# Editing a nanobody against a bacterial RelE/ParE family toxin

The target was a bacterial RelE/ParE family toxin from a type II toxin-antitoxin system, or possibly one domain of it.

Target sequence: MYRIKILPQAQKDLDRLQGKIFNAAKDEIVRLANNPRPYGALKLTNEDGYRVRIGSYRLLYRIDDKAKEVFIYRLKHRKEAYR

Starting nanobody: QVQLVESGGGLVQAGGSLRLSCAASGLTPSTFAMAWFRRAPGKEREFVAAIGGSGGSTYYADSVKGRFTISRDHAKNTVSLQMNSLRPEDTAVYYCAAFQLELSGAGTIPDFYDYWGQGTRVTVSA

The two are predicted to dock like this:
């Protein structure tokens, strides 16, 4: 099982969510601790990291397999994720 | 099984201080993200303060900044809330909460947390 590290900006991003989308994001974070490369995870081309879809949002994270750590650094609306 | 037990509540006069403690058991080790929430009579549960597991990042509700301090003792697996300059509006049942995984950050809404204590009552008299 991987340890989850929610970086400061991702903490702020999560705090702005509520309801079903918040619960979906929480569930995905728990899922990544068990499997950091689930089906549907995409490796990013323009930065070091991965993304997974959570409704209209994207969860951005990095993986350190040696340390068994997942670093969640952003949770962006899909309109912002293209920037 | 994870258990959270709050202590340190009581009656105190306005301007006074009180220290709450939350003892955690069944968490391995004291790396879980933990928080304090409170429920005043007739109101919904509100965020007070949180501390991340790794790195120890702290977060406070605006209403308590500068007056309350959250801290963690990893050796004792406890989280404390030092409450200074208490006001009557701080009167509430205070709850300790924990998230099921090791986190370096912490959420500010109740649904973030999986485990809850039963609460300790704090009454601040005028």
């Amino acid at each position: 099982m991987y340890r989850i590290k929610i970086l400061p900006q991702a903490q702020k991003d999560l705090d702005r969510l509520q309801g079903k989308i918040f619960n979906a994001a929480k569930d995905e974070i728990v899922r990544l601790a068990n499997n950091p490369r689930p089906y549907g995870a995409l490796k990013l081309t323009n930065e070091d990291g991965y993304r997974v879809r959570i409704g209209s949002y994207r969860l951005l994270y990095r993986i350190d397999d040696k340390a068994k750590e997942v670093f969640i650094y952003r949770l962006k609306h899909r309109k912002e994720a293209y920037r | 099984q994870v258990q959270l037990v709050e202590s340190g509540g009581g009656l105190v006069q306005a301007g006074g201080s009180l220290r709450l403690s939350c003892a955690a058991s069944g968490l391995t080790p004291s790396t879980f993200a933990m928080a304090w929430f409170r429920r005043a009579p007739g109101k919904e549960r509100e965020f007070v303060a949180a501390i991340g597991g790794s790195g120890g990042s702290t977060y406070y509700a605006d209403s308590v900044k500068g007056r309350f301090t959250i801290s963690r003792d990893h050796a004792k697996n406890t989280v404390s809330l030092q409450m200074n300059s208490l006001r009557p509006e701080d009167t509430a049942v205070y709850y300790c909460a924990a998230f099921q995984l090791e986190l370096s950050g912490a959420g500010t809404i109740p649904d973030f947390y999986d485990y809850w204590g039963q609460g300790t009552r704090v009454t601040v008299s005028a």

The target site combined a strand, Arg3 to Ile6, with a helical surface comprising Gln11, Leu14, Asp15, Phe22, Lys26, Ile29, Val30 and Ala33. The nanobody reached it mainly through its third binding loop, CDR3. Residues are numbered sequentially along each chain, without an antibody numbering scheme.

All structures and effects on binding were computed, and none was tested experimentally. Each trial edited the best design so far, called the parent, and was compared with it.

Trial 1. Two CDR3 edits were combined: glutamine 100 to methionine and leucine 103 to valine. Gln100 had grazed target Val30, while Leu103 had rested against target Ile4 and Ile6. The pair was predicted to impair binding. No reliable pose emerged; valine may have been too short to reach the isoleucines, but either edit could have been responsible.

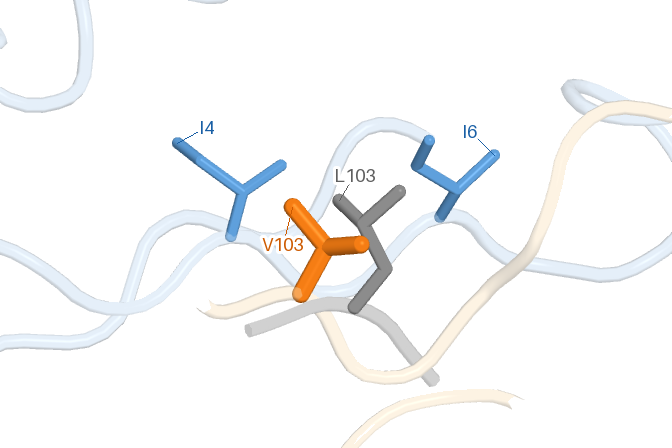
Leucine 103 to valine beside target Ile4 and Ile6, with the old side chain gray, the new one orange and target residues blue. The close-ups each come from a single predicted structure, whose polar contacts are dashed; the text goes by what most predictions agree on, which may be fewer bonds.

Trial 2. Glutamate 102 to aspartate shortened a CDR3 side chain that lay against target Arg3. The edit was predicted to be harmless, without clear benefit, so the parent stayed. Asp102 kept the contact and added a salt bridge to Arg3, while binder Ser104 gained a backbone hydrogen bond with target Ile6 and binder Ile109 met target Asp15. Extra contacts alone evidently did not ensure improvement.

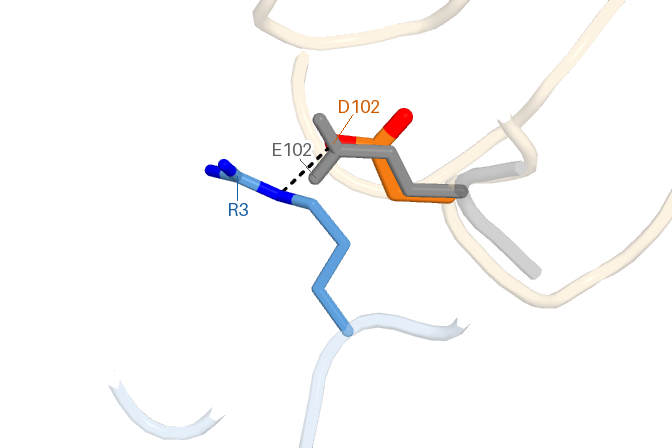
Glutamate 102 to aspartate beside target Arg3.

Trial 3. Phenylalanine 99 to arginine came with alanine 106 to proline, both in CDR3. Phe99 had leaned on target Lys26, and the Ala106 backbone had hydrogen-bonded to target Gln11. Together they were predicted to be harmful, and the nanobody's placement became uncertain. Arginine might have repelled the lysine, or proline might have distorted the loop.

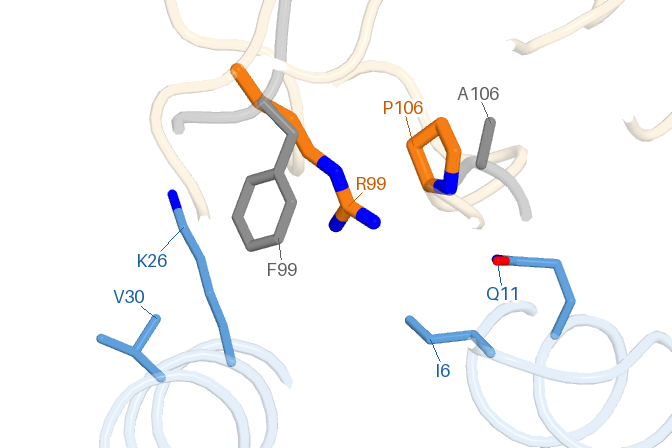
Phenylalanine 99 to arginine and alanine 106 to proline, with target Ile6, Gln11, Lys26 and Val30.

Trial 4. Aspartate 111 to lysine reversed a CDR3 charge. Asp111 had touched target Phe22 and hydrogen-bonded through its backbone to target Lys26. Binding was predicted to be impaired, with no dependable pose. A positive charge near Lys26 was plausibly unfavorable.

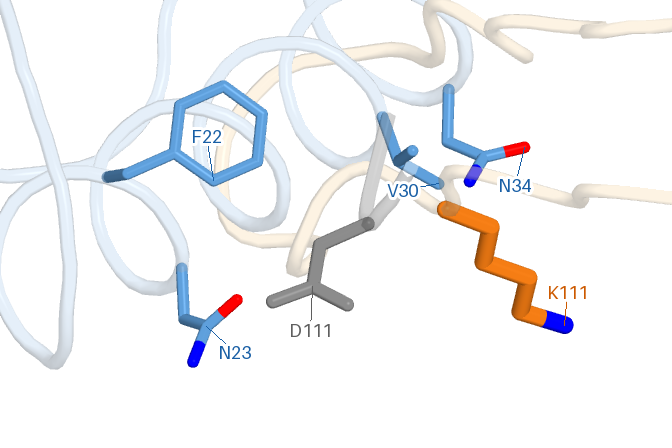
Aspartate 111 to lysine, overlaid on the parent's pose, with target Phe22, Asn23, Val30 and Asn34.

Trial 5. The nanobody received phenylalanine 99 to glutamate and leucine 103 to valine. Phe99 had contacted target Lys26, and Leu103 target Ile4 and Ile6. This combination was predicted to be harmful. The complex could not be modeled confidently, and although the valine shared with trial 1 was a suspect, it was never tried alone.

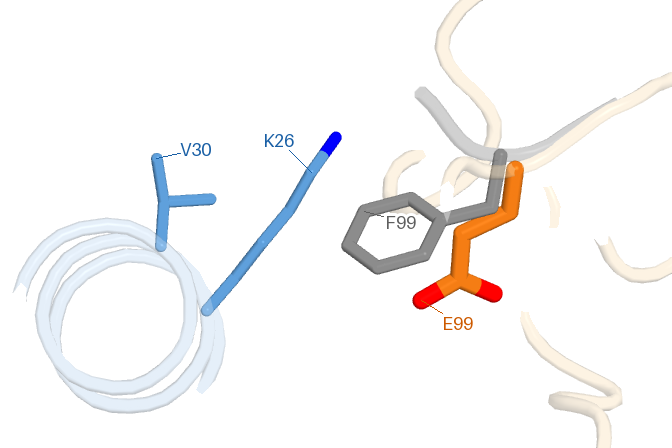
Phenylalanine 99 to glutamate, overlaid on the parent's pose, with target Lys26 and Val30.

Trial 6. Aspartate 111 to leucine made the binder residue beside target Phe22 and Lys26 hydrophobic. It was predicted to impair binding and gave no trustworthy pose. Since both lysine and leucine fared poorly, losing aspartate's charge or compact shape may have mattered more than gaining a positive charge.

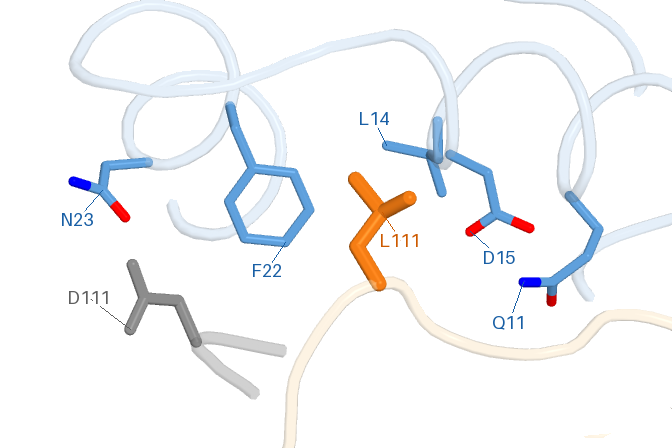
Aspartate 111 to leucine, overlaid on the parent's pose, with target residues including Leu14, Asp15 and Phe22.

Trial 7. Glutamate 102 to tryptophan put a large ring where the binder had met target Arg3. The prediction was a harmful effect, with the pose unresolved. Given that aspartate was tolerated, this position probably suited an acid better than aromatic bulk.

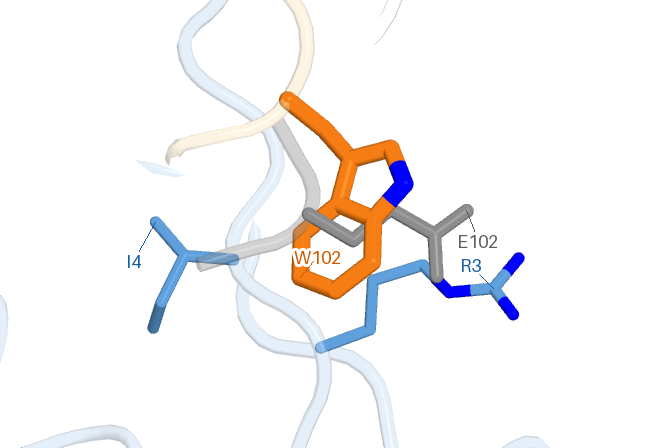
Glutamate 102 to tryptophan beside target Arg3 and Ile4.

Trial 8. In the second binding loop, CDR2, tyrosine 59 to threonine removed a ring resting on target Gln11. This was predicted to be harmless but was not carried forward. Thr59 made no consistent target contact, and binder Ser104 gained a backbone hydrogen bond with target Ile6. The tyrosine contact appeared dispensable.

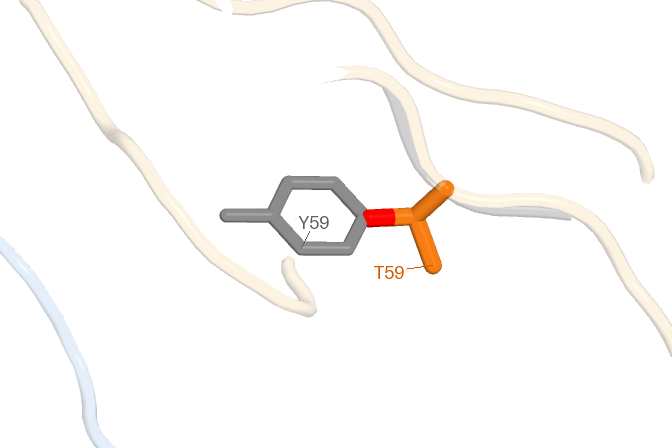
Tyrosine 59 to threonine, with the parent overlaid on the new pose and no target residue near enough to draw.

Trial 9. Leucine 101 to tryptophan enlarged a CDR3 side chain that sat against target Val30. The edit was predicted to impair binding. No convincing pose was found, perhaps because the ring was too large for the space leucine had occupied.

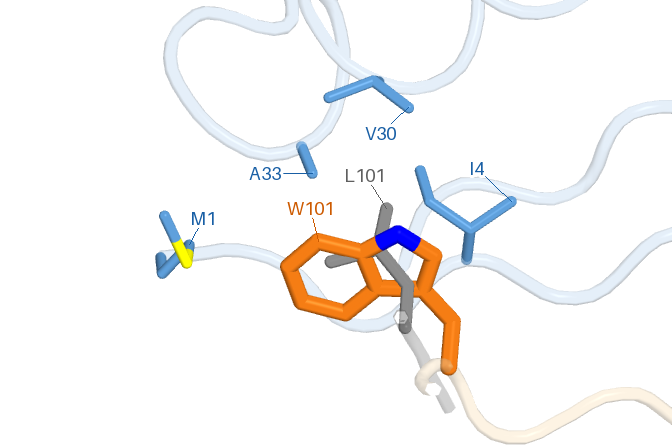
Leucine 101 to tryptophan among target Met1, Ile4, Val30 and Ala33.

Trial 10. Leucine 101 to threonine offered target Val30 a smaller, more polar neighbor. This too was predicted to be harmful, leaving the binding arrangement uncertain. Excess bulk could not explain this result, which suggested that leucine's shape and hydrophobic surface both mattered.

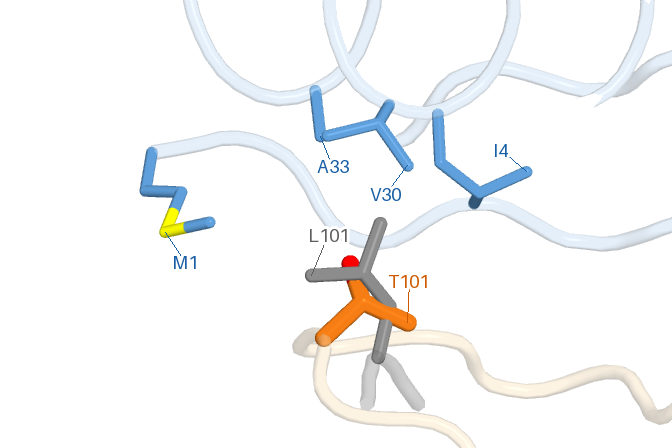
Leucine 101 to threonine among target Met1, Ile4, Val30 and Ala33.

Trial 11. Aspartate 114 to arginine replaced the CDR3 residue that formed a salt bridge with target Lys26. The reversal was predicted to impair binding. Its contacts could not be assigned reliably, but it likely exchanged attraction to the lysine for repulsion.

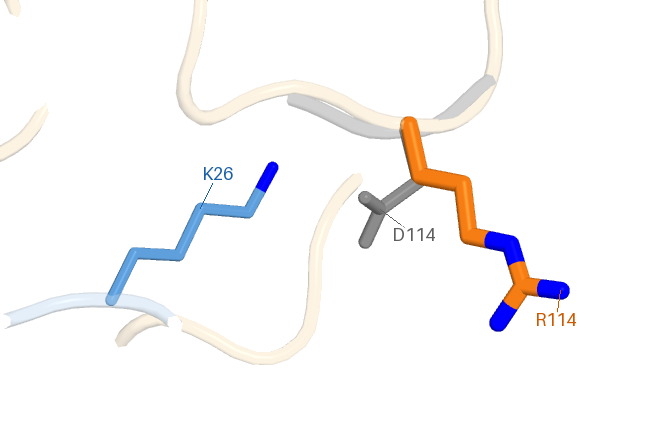
Aspartate 114 to arginine, overlaid on the parent's pose, with target Lys26.

Trial 12. Phenylalanine 99 to tyrosine was paired with glycine 107 to serine in CDR3. Phe99 had lain against target Lys26, and Gly107 had brushed target Gln11 and Asp15. The pair was predicted to be harmful and yielded no clear pose. Tyrosine's hydroxyl may have fitted poorly, or the loop may have needed glycine's flexibility.

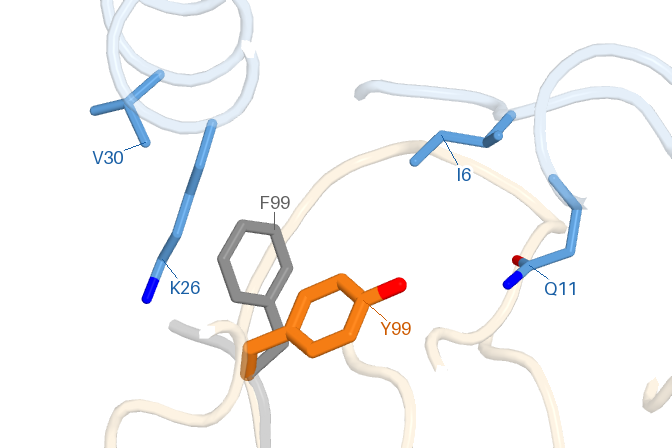
Phenylalanine 99 to tyrosine, overlaid on the parent's pose, with target Ile6, Gln11, Lys26 and Val30.

Trial 13. Leucine 101 to arginine brought a charge to the binder's contact with target Val30. Impaired binding was predicted, and the nanobody could not be placed reliably. Alongside tryptophan and threonine, this pointed to a preference for a medium-sized hydrophobic side chain.

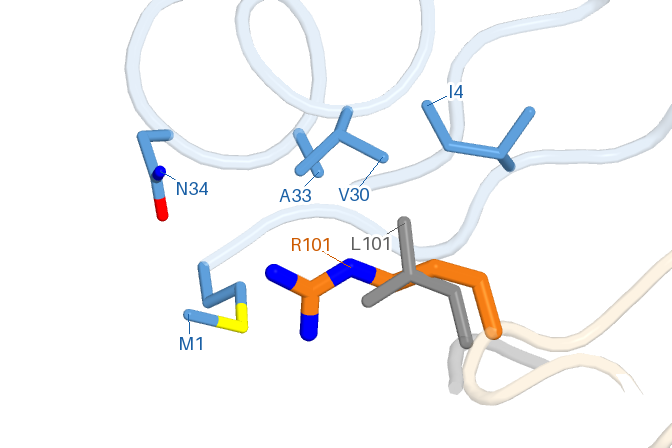
Leucine 101 to arginine among target Met1, Ile4, Val30, Ala33 and Asn34.

Trial 14. Serine 54 to threonine added a methyl group to a CDR2 residue with no consistent target contact. The effect was predicted to be neutral, and the starting design remained the parent. Thr54 only skimmed target Arg3, probably too lightly to matter.

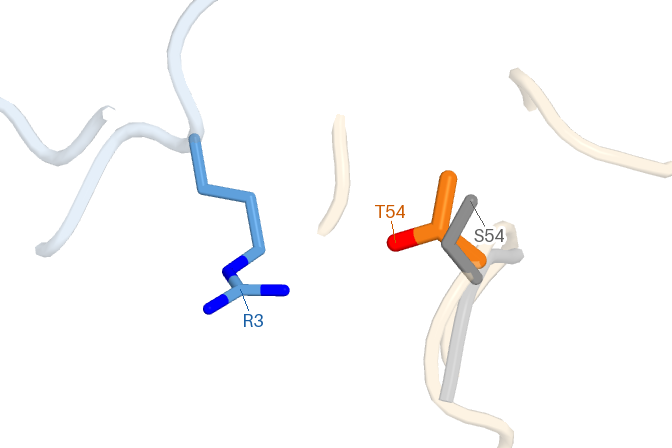
Serine 54 to threonine near target Arg3, with the parent overlaid on the new pose.

Trial 15. Threonine 108 to histidine altered a CDR3 residue that had pressed against target Asp15 and hydrogen-bonded to it through both backbone and side chain. The edit was predicted to improve binding greatly, and this design became the parent. His108 kept only a side-chain hydrogen bond to Asp15, but binder Phe112 gained contacts with target Leu14 and Lys26, and binder Ser104 gained a backbone hydrogen bond with target Ile6. Histidine's longer reach may have satisfied the aspartate while letting the loop settle better. The Ser104 bond had also appeared in neutral trials, so it was unlikely to explain the gain alone.

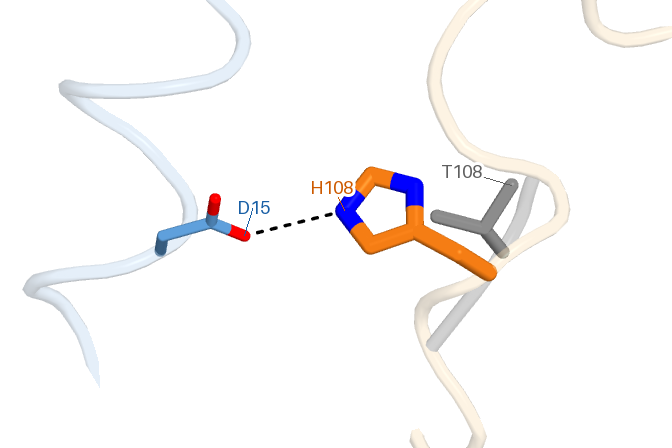
Threonine 108 to histidine beside target Asp15, with the parent overlaid on the new pose.

Trial 16. Serine 104 to glutamate changed a CDR3 residue that touched target Lys5 and, in this parent, shared backbone hydrogen bonds with target Ile4 and Ile6. It was predicted to be helpful and was kept alongside His108. Glu104 preserved those contacts, while binder Ala106 and Phe112 gained packing against target Ile6. An acid plausibly complemented the strand's positive Arg3 and Lys5, although it formed no modeled salt bridge.

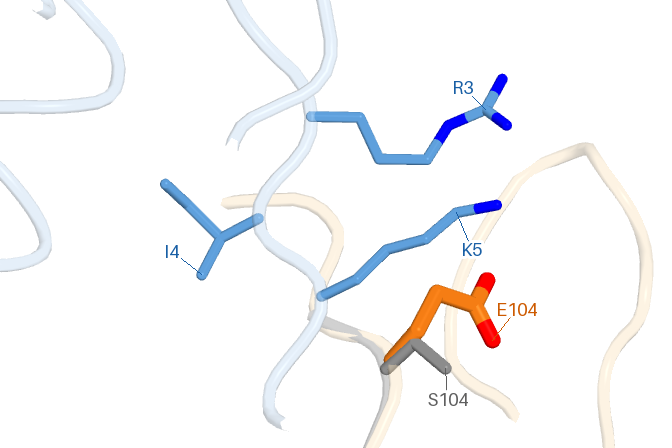
Serine 104 to glutamate beside target Arg3, Ile4 and Lys5.

Trial 17. Phenylalanine 99 to leucine was combined with glutamate 102 to aspartate. In the parent, Phe99 had contacted target Lys26 and Val30, and Glu102 target Arg3. The pair was predicted to improve binding, and both edits were carried forward. Asp102 stayed against Arg3, adding a salt bridge to it and a backbone hydrogen bond with target Ile4, which binder Leu101 now also touched. Leu99 only grazed Lys26, and binder Asp111 lost its backbone bond to that lysine. Closer pairing with the strand may have outweighed these losses. However, Asp102 had been neutral in an earlier parent and Leu99 was never tried alone, so neither could take the credit.

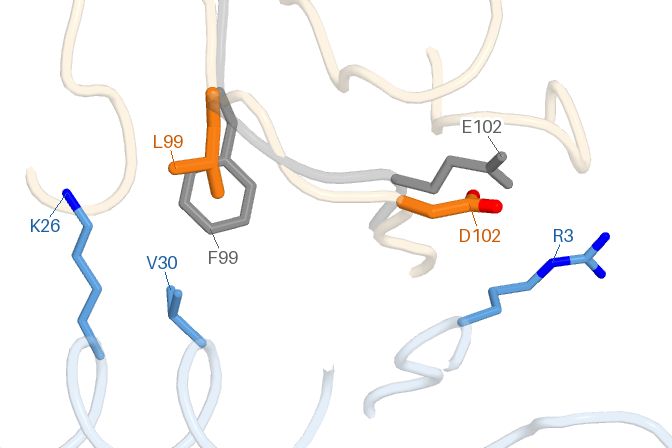
Glutamate 102 to aspartate and phenylalanine 99 to leucine, with target Arg3, Lys26 and Val30.

Trial 18. Alanine 106 to glutamate lengthened and charged a CDR3 side chain nestled against target Ile6. It was predicted to be harmful and was dropped. Glu106 lay against target Gln11 instead, close to target Asp15, and binder Phe112 lost contact with target Ile29. Repulsion between the two acids probably unsettled the loop.

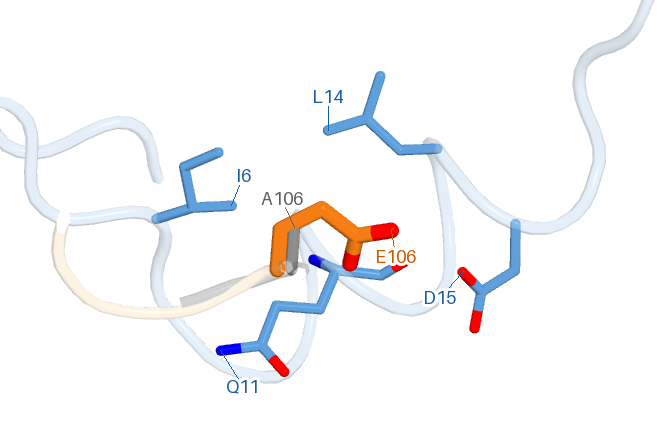
Alanine 106 to glutamate among target Ile6, Gln11, Leu14 and Asp15.

The best design came from trial 17. It carried Leu99, Asp102, Glu104 and His108 and was predicted to bind far better than the start, with a confidently modeled interface.

Final nanobody: QVQLVESGGGLVQAGGSLRLSCAASGLTPSTFAMAWFRRAPGKEREFVAAIGGSGGSTYYADSVKGRFTISRDHAKNTVSLQMNSLRPEDTAVYYCAALQLDLEGAGHIPDFYDYWGQGTRVTVSA

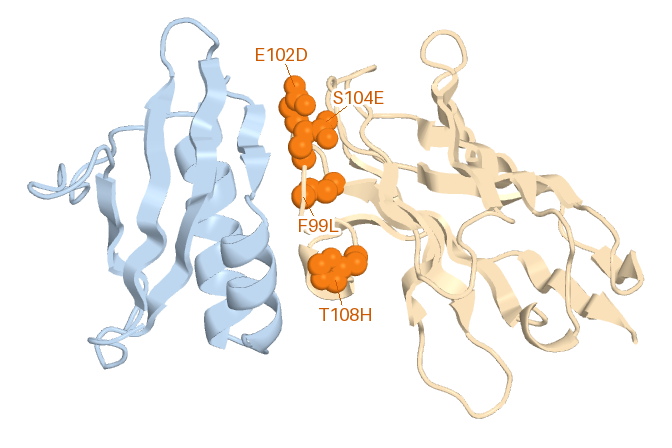
The final complex, with the target pale blue, the nanobody pale orange and side chains that differ from the start as orange spheres.

The predictions favored a CDR3 that paired its backbone with the target strand and placed acids at binder positions 102 and 104, beside target Arg3 and Lys5. Hydrophobic binder residues covered the nonpolar surface: Leu101 met target Ile4 and Val30, Leu103 met Ile4 and Ile6, and Ile109 and Phe112 met Leu14 and Phe22, though those two binder positions were never edited. Histidine at binder position 108, facing target Asp15, gave the largest predicted gain, and aspartate was favored at binder positions 111 and 114, against target Phe22 and Lys26 respectively.

On the binder, the predictions argued against replacing those aspartates, making position 101 bulky or polar, putting tryptophan at 102, or adding an acid at 106. Negative charge thus appeared useful beside the target's basic residues and costly beside its Asp15, while the CDR2 edits made little difference.